Mutating a nanobody against a DUF7674 domain-containing protein

The target was a DUF7674 domain-containing protein from Gammaproteobacteria, possibly a single domain of it: MESIEKLKNSLISLFPSFAEELVEDEPGEFEYREELSLHHIWRCFSYTASKELVQAEVKVIKSLAELVNKSVAAGGVEENAVSTCFLEHASQIGVKKALKPHLSQLARQELR

The starting nanobody, numbered sequentially along its chain, was: EVQLVESGGGLVQAGGSLRLSCVASGITNGFGVAAWYRQPPGNERDWVATIVRDKTYYADSVKGRFTVSRDNAKNTLYLQMNSLEPEDTATYYCWDVKNKIWGQGTLVTVSS

Here is the predicted structure of the unmutated complex.
């Protein structure tokens, strides 16, 4: 739960429009549960990234890459979520070229 | 034409409280997604808090001390700042995500 909140806040700080995407995906039905997964967060963020990441300032792209690198290095559910719900779809959502130069070697191994 | 005007800044001693306001004009349905940012002297703007509908998100450095809220009937965004520290010294800006506009800022100075 704390790691989910930290991930949400980190992504919102980098891409403010992501807050709107989170609310649109969870209208009413999740307001009292508050039990979102890291996988859900990365799936929702992939949509925001598909629209905005290539146009973002390099410092924002670098900060996102640092977050991704830390998540991969942490292993477990954090690595699985960012890998399966974001990195493995990077080419499909059009963010691979912008993101790859800033990723660690471990994160690049998950980039598809 | 949408315009944002922040107010409520000032000089306060560490441990004190301030409440900032951001009044919007030209908005017919109130704020949608709105945020507070701050710019410490000589530094870049940092994210502080975001509000979307009934959900709020905070930077780790202010969580538990700051509360964002709004009154859409008055087209006003608020930031309640408690337990202020010298590191909170900054010019505070409100940001309307949809219209992509900043206010002019209000200076908060926290003395030790």
């Amino acid at each position: 739960m704390e790691s989910i909140e930290k991930l949400k806040n980190s992504l919102i700080s980098l891409f403010p429009s992501f807050a709107e995407e989170l609310v649109e995906d969870e209208p009413g039905e999740f307001e009292y549960r508050e039990e979102l997964s890291l996988h859900h967060i990365w799936r929702c963020f992939s949509y925001t990234a598909s629209k905005e990441l290539v146009q973002a300032e390099v410092k924002v792209i670098k900060s996102l890459a640092e977050l991704v690198n830390k998540s991969v290095a942490a292993g477990g559910v954090e690595e699985n979520a960012v890998s399966t719900c974001f990195l493995e779809h990077a080419s499909q959502i059009g963010v691979k070229k912008a993101l790859k130069p800033h990723l660690s070697q471990l994160a690049r191994q998950e980039l598809r | 034409e949408v315009q944002l005007v922040e107010s409520g800044g000032g000089l306060v001693q560490a441990g004190g409280s301030l409440r900032l306001s951001c009044v919007a004009s030209g908005i017919t349905n109130g704020f949608g997604v709105a945020a507070w940012y701050r710019q410490p002297p000589g530094n870049e703007r940092d994210w502080v808090a975001t509000i979307v509908r009934d959900k709020t998100y905070y930077a780790d450095s202010v969580k538990g001390r700051f509360t964002v809220s709004r009154d859409n009937a008055k087209n006003t965004l608020y930031l309640q700042m408690n337990s202020l520290e010298p590191e909170d010294t900054a010019t505070y800006y409100c940001w309307d995500v949809k219209n992509k506009i900043w206010g002019q800022g209000t200076l908060v100075t926290v003395s030790s």

None of these binders was made or tested, so every structure and binding effect described here is a prediction.

The first trial put tyrosine in place of the binder's Val33 in CDR1, valine in place of Asp54 in CDR2 and isoleucine in place of Val97 in CDR3. Together they were expected to hurt binding. Neither this variant nor the starting nanobody had a reliable placement on the target, so no contacts could explain the difference. The starting sequence remained the working design.

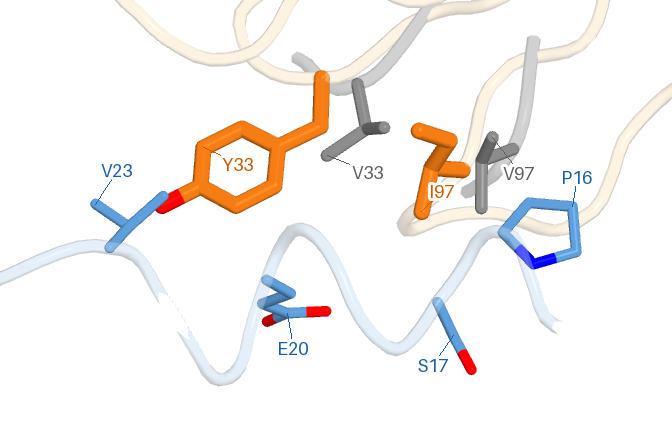
Tyrosine in place of Val33 and isoleucine in place of Val97 near target Pro16, Ser17, Glu20 and Val23, with old side chains gray, new ones orange and target residues blue. Throughout, dashed lines are the polar contacts of just the one model drawn; the text goes by what most predictions agree on, which may be fewer bonds.

Phenylalanine in place of Tyr57, in CDR2, was expected to help. The nanobody now took up a defined position, with Phe57 resting against the target's Ile12, Ala19 and Val23. Those helical residues form a nonpolar patch, which plausibly suited a ring with no hydroxyl to bury. This variant became the working design.

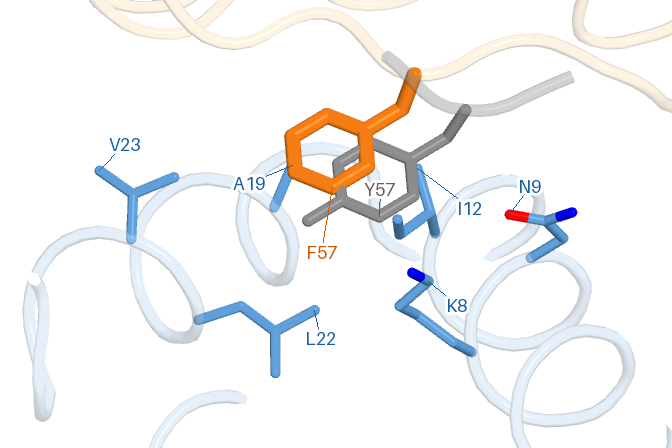
Phenylalanine in place of Tyr57, with target Ile12, Ala19, Leu22 and Val23.

Next came leucine in place of Val52, serine in place of Arg53 and asparagine in place of Tyr58, all in CDR2. The set was expected to hurt badly. Val52 had lain against target Ala19, Glu20 and Val23, Arg53 had hydrogen-bonded to the backbone of Val23, and Tyr58 had grazed Asn9. The variant had no dependable binding position. Serine is probably too short to keep arginine's bond, but no mutation could be blamed individually.

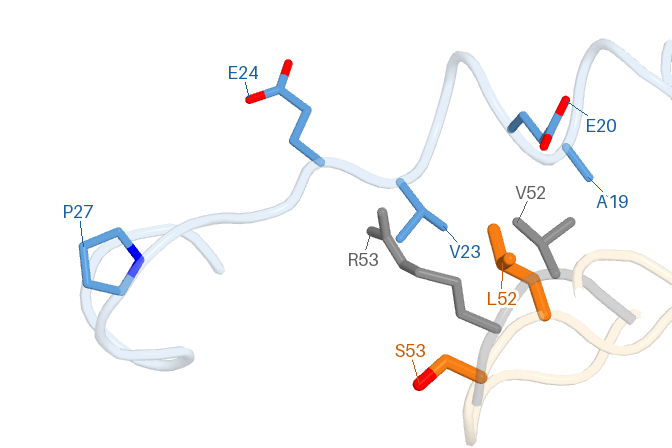
Leucine in place of Val52 and serine in place of Arg53, with target Ala19, Glu20, Val23 and Glu24.

The fourth trial combined leucine in place of Val33, isoleucine in place of Lys55 in CDR2 and tyrosine in place of Lys98 in CDR3, and it was expected to help. Valine had touched target Glu20, whereas the longer Leu33 also reached Ser17. Ile55 kept lysine's contact with target Val23. Lys98 had made no lasting contact, but Tyr98 both leaned on Glu20 and hydrogen-bonded to it. Fuller coverage around that glutamate may have been the benefit, though the mutations shared the credit. All three entered the working design.

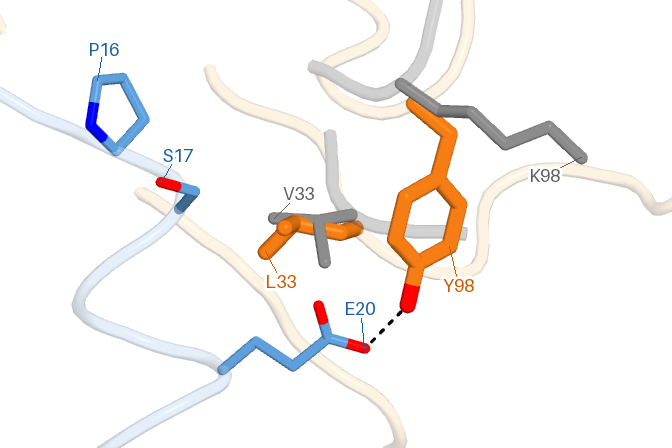
Leucine in place of Val33 and tyrosine in place of Lys98, with target Pro16, Ser17 and Glu20.

A large loss of binding was expected from valine in place of Ile55, tryptophan in place of Phe57 and phenylalanine in place of Val97. Ile55 had covered target Val23, Phe57 had stretched from Lys8 across the nonpolar patch, and Val97 had met Ser17. Afterward the binder could not be placed with confidence, perhaps because the larger rings crowded the helical surface.

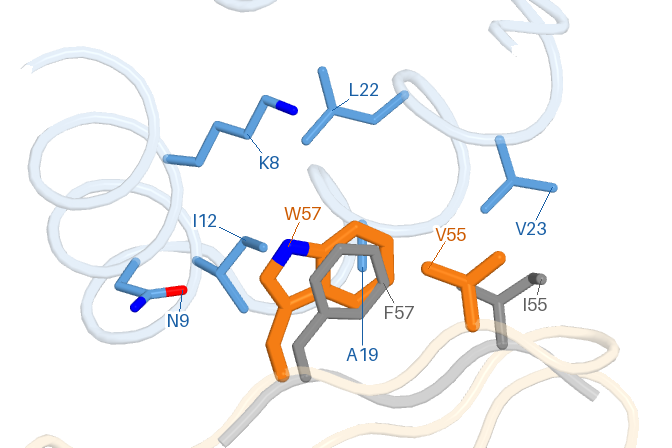
Tryptophan in place of Phe57 and valine in place of Ile55, with target Lys8, Ile12, Ala19 and Val23.

With valine in place of Thr50 in CDR2 and leucine in place of Phe57, the changes were expected to hurt. Val50 settled on target Ala19, which threonine had only brushed, and Val97 gained contact with Pro16. Leu57, however, kept only Ala19, giving up Lys8, Ile12 and Val23. The binder's Asp60 also came close to the like-charged target Glu5. Reduced nonpolar coverage and charge repulsion could both have contributed.

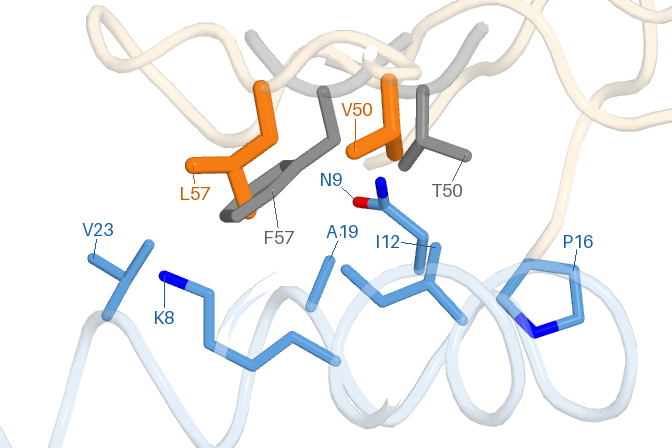
Leucine in place of Phe57 and valine in place of Thr50, with target Ile12, Pro16, Ala19 and Val23.

Isoleucine in place of Val52 was expected to make little difference. Valine had contacted target Ala19, Glu20 and Val23, while isoleucine held only Glu20, and the binder's Leu33 lost its own contact with that glutamate. The position apparently tolerated an extra carbon without profiting from it, and valine stayed.

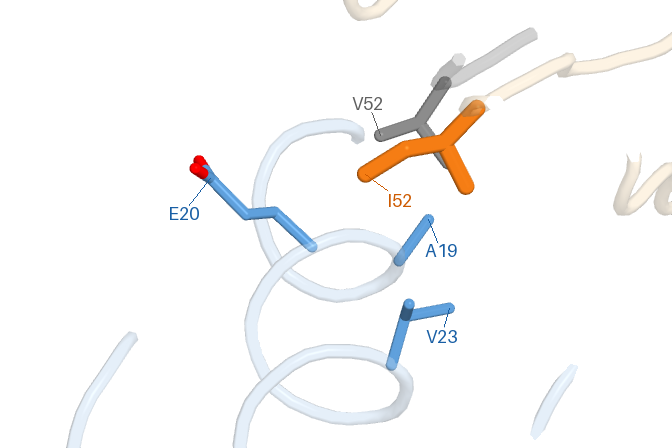
Isoleucine in place of Val52, with target Ala19, Glu20 and Val23.

The eighth trial paired leucine in place of Phe57 with threonine in place of Val97, and was expected to hurt. Leu57 again reached only target Ala19, while Thr97 traded valine's contact with Ser17 for a glancing one with Glu20. Binder Tyr37 moved its hydrogen bond from the backbone of target Ser13 to that of Ile12, and other contacts shifted too. The recurring retreat at position 57 suggested that leucine could not span the patch as a flat ring did.

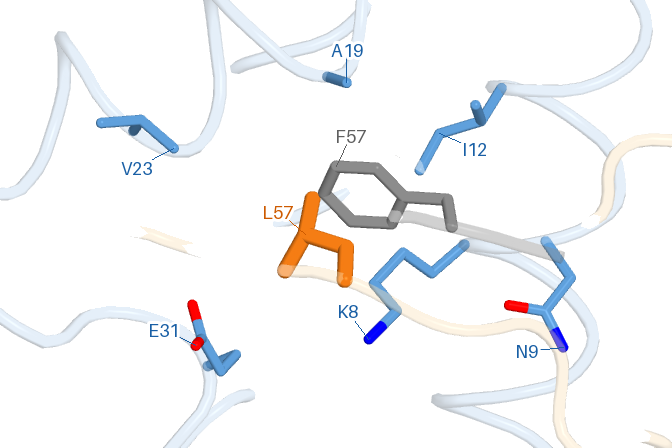
Leucine in place of Phe57, with target Lys8, Ile12, Ala19 and Val23.

Glutamate in place of Thr50, threonine in place of Phe57 and serine in place of Tyr58 were expected to hurt severely. No convincing complex remained. Thr50 had sat lightly by target Ile12, Pro16 and Ala19, and Tyr58 had made a backbone hydrogen bond with Asn9. Adding a charge beside nonpolar residues while removing the ring that covered them was a likely cause.

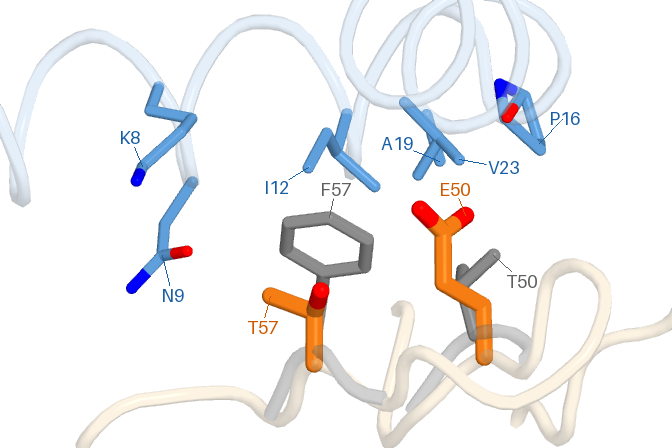
Threonine in place of Phe57 and glutamate in place of Thr50, overlaid on the earlier design's pose, with target Ile12, Pro16, Ala19 and Val23.

The tenth trial introduced lysine in place of Leu33, valine in place of Ile55 and methionine in place of Tyr98. These were expected to hurt greatly. The old side chains had covered target Ser17, Glu20 and Val23, and the variant found no settled position. Methionine cannot supply tyrosine's hydrogen bond to Glu20, and offering that acid a nearby lysine evidently did not compensate.

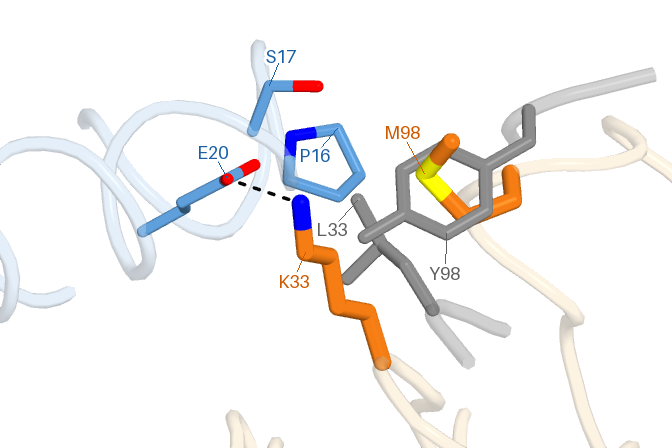
Lysine in place of Leu33 and methionine in place of Tyr98, with target Pro16, Ser17 and Glu20.

Tryptophan in place of Tyr58, together with leucine in place of Trp95 in CDR3, was expected to help a great deal. The direct contacts did not explain why. Trp58 only skimmed target Asn9, without the earlier backbone hydrogen bond, and Leu95 touched Pro16 as lightly as tryptophan had. Elsewhere, binder Thr50 closed onto Ala19, and Val97 gained contact with Pro16 as Tyr37 lost it. The pair may have changed how the loops were seated. Both were carried into the working design.

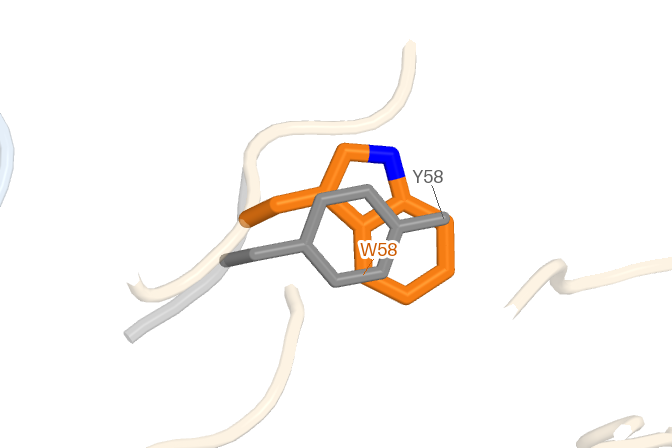
Tryptophan in place of Tyr58, with no target residue near enough to be drawn.

Methionine in place of Leu33 and tyrosine in place of Phe57 were expected to hurt considerably. Each kept its predecessor's contacts, which at position 57 now included target Leu22. Binder Arg53 and Lys100 even gained salt bridges to target Glu24 and Glu52, respectively. But Tyr98 lost both its hydrogen bond and its packing with Glu20. That loss, or the hydroxyl added by the nonpolar patch, may have outweighed the new charge pairs.

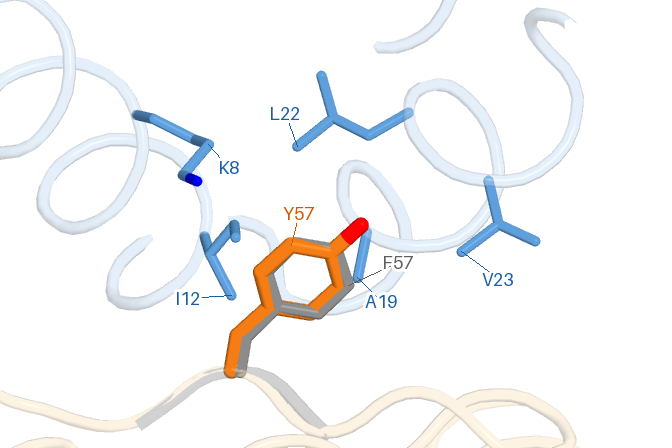
Tyrosine in place of Phe57, with target Lys8, Ile12, Ala19, Leu22 and Val23.

On its own, histidine in place of Val97 was expected to hurt heavily. It touched target Pro16 and Ser17 just as valine had, but binder Leu33 came away from Glu20 and Thr50 from Ala19. The larger, more polar ring may have propped the surfaces apart, disturbing contacts beyond its own.

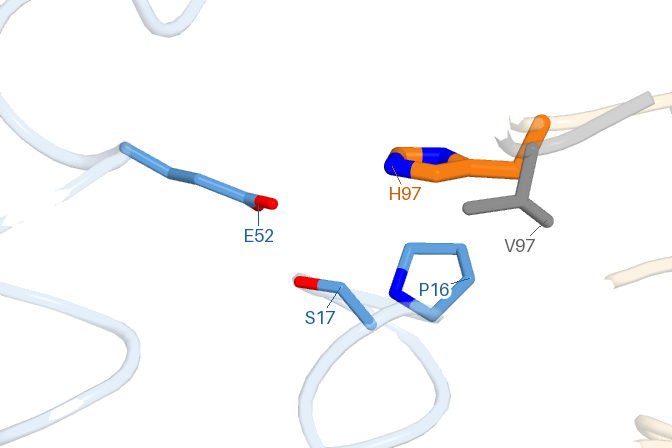
Histidine in place of Val97, with target Pro16, Ser17 and Glu52.

The fourteenth trial used glutamate in place of Val52, glutamate in place of Arg53 and isoleucine in place of Val97. It was expected to hurt sharply, and its binding position was uncertain. Val52 had rested on target Ala19, Glu20 and Val23, Arg53 had lain near Val23 and Glu24, and Val97 had covered Pro16 and Ser17. New negative charges facing this acidic stretch were probably repelled.

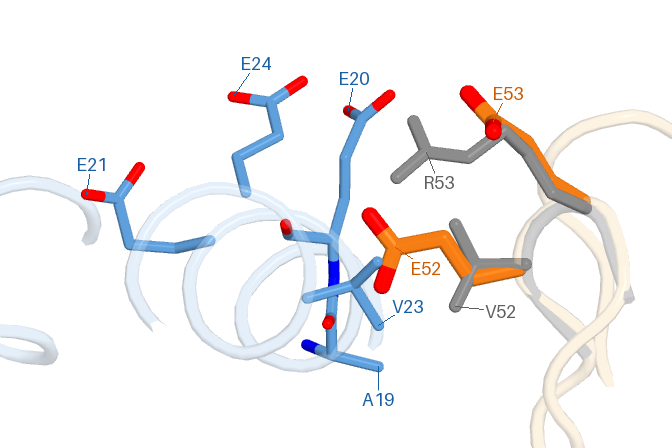
Glutamate in place of both Val52 and Arg53, overlaid on the earlier design's pose, with target Glu20, Glu21, Val23 and Glu24.

Binding was expected to stay about the same with arginine in place of Ile55. Arginine preserved the contact with target Val23 and added a salt bridge to Glu26. Exposed salt bridges often yield little because water already satisfies both charges, which may have applied here. The working design kept isoleucine.

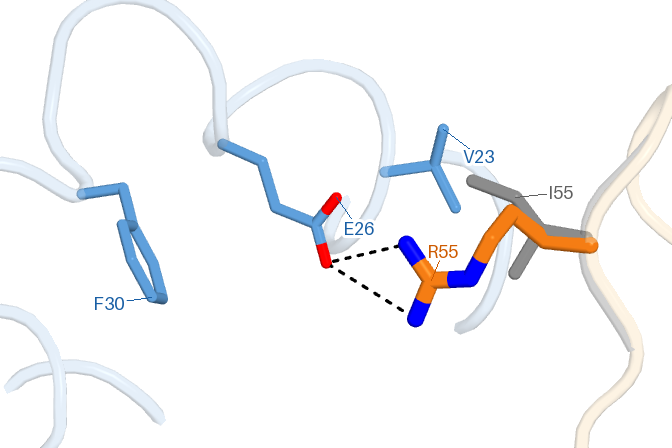
Arginine in place of Ile55, with target Val23, Glu26 and Phe30.

Glutamine in place of Arg53, leucine in place of Phe57 and leucine in place of Tyr98 were expected to hurt substantially. The binder no longer had a credible placement. Arg53 had contacted the target only faintly, so the likelier cause was the removal of both the ring over the nonpolar patch and the hydrogen-bonding partner of target Glu20.

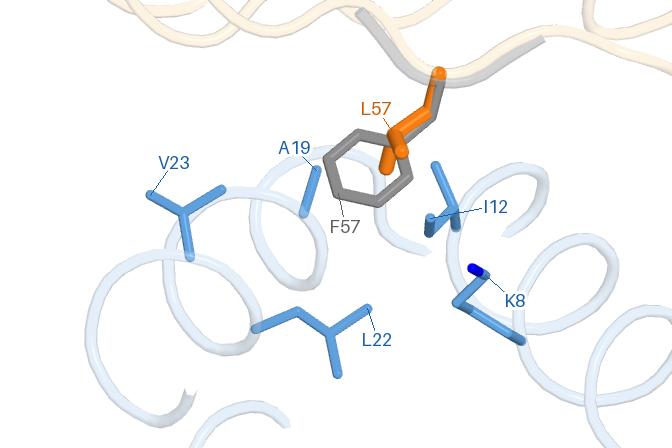
Leucine in place of Phe57, overlaid on the earlier design's pose, with target Ile12, Ala19, Leu22 and Val23.

The seventeenth trial brought tyrosine in place of Phe57, proline in place of Val97 and tyrosine in place of Lys100 in CDR3, a combination expected to hurt. Tyr57 lost target Val23, and Pro97 kept Pro16 but lost Ser17. Tyr100, like lysine, scarcely reached target Glu52. Binder Thr50 shifted from Ala19 to Ile12, and Tyr37 regained Pro16, apparently without making up for the losses.

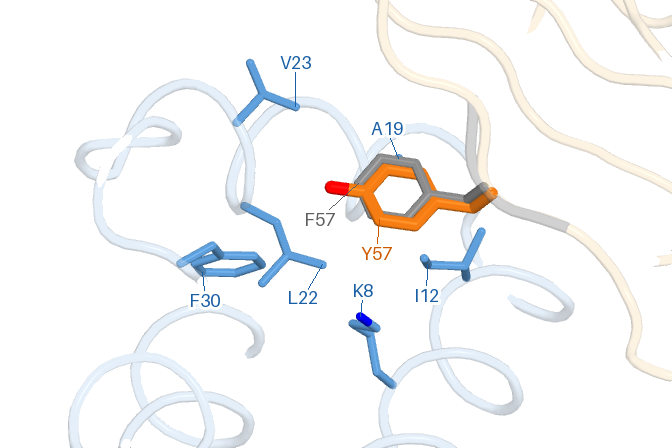
Tyrosine in place of Phe57, with target Lys8, Ile12, Ala19, Leu22 and Val23.

Tryptophan in place of Leu33 and serine in place of Thr50 were expected to hurt markedly. Leucine had fitted against target Ser17 and Glu20, and threonine against Ala19, but the variant could not be positioned reliably. Tryptophan may have been too bulky, while serine lacked threonine's methyl group for nonpolar contact.

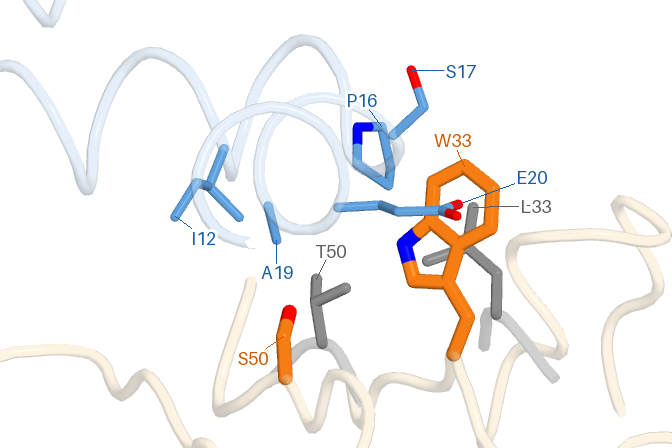
Tryptophan in place of Leu33 and serine in place of Thr50, with target Pro16, Ser17, Ala19 and Glu20.

Valine in place of Leu33, lysine in place of Arg53 and tyrosine in place of Phe57 were expected to hurt. Val33 kept target Glu20 but fell short of Ser17, Lys53 grazed Val23 but no longer Glu24, and Tyr57 gave up Leu22 and Val23. Binder Thr50 gained Ile12 and Tyr98 gained Ser17, yet the thinner coverage of the patch probably mattered more.

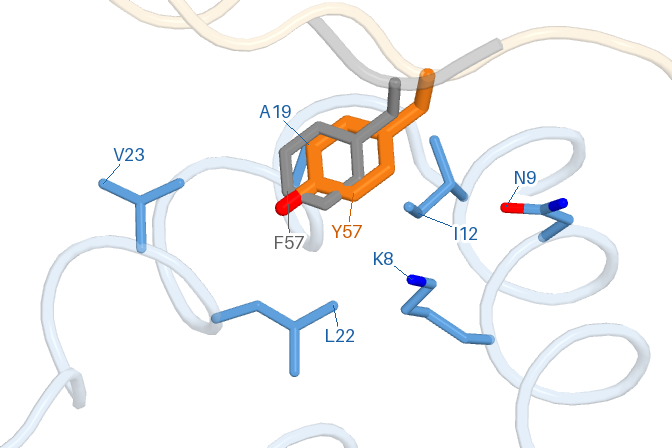
Tyrosine in place of Phe57, with target Lys8, Ile12, Ala19, Leu22 and Val23.

The best design overall came from the eleventh trial and carried Leu33, Ile55, Phe57, Trp58, Leu95 and Tyr98. It was predicted to bind far better than the start, although its modelled interface was only moderately certain.

Its sequence was: EVQLVESGGGLVQAGGSLRLSCVASGITNGFGLAAWYRQPPGNERDWVATIVRDITFWADSVKGRFTVSRDNAKNTLYLQMNSLEPEDTATYYCLDVYNKIWGQGTLVTVSS

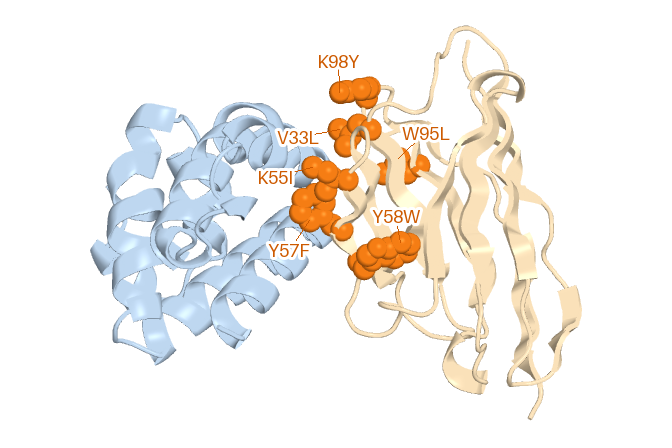
The final complex, with the target pale blue, the binder pale orange and side chains that differ from the start as orange spheres.

The predictions favored a binder that covered the target's helical patch of Ile12, Ala19, Leu22 and Val23. Phenylalanine at binder position 57 did this best, supported by compact Thr50 and Val52, while position 55 accepted isoleucine or arginine against Val23. Around target Pro16, Ser17 and Glu20, they favored a medium nonpolar side chain at binder position 33, valine at 97 and a hydrogen-bonding tyrosine at 98. In the framework, Tyr37 bonded to the backbone of target Ser13, Trp47 rested on Asn9, Ile12 and Ser13, and Lys63 paired with Glu5. Trp58 and Leu95 were favored as a pair, for unclear reasons.

The predictions argued against histidine at binder position 97 and against replacing Phe57. Less certainly, since these came in combinations, they disfavored large rings at 33 and acidic side chains at 50, 52 and 53. Extra salt bridges at the rim brought no evident predicted gain, so the priority was to preserve the close nonpolar fit and the hydrogen bond to target Glu20.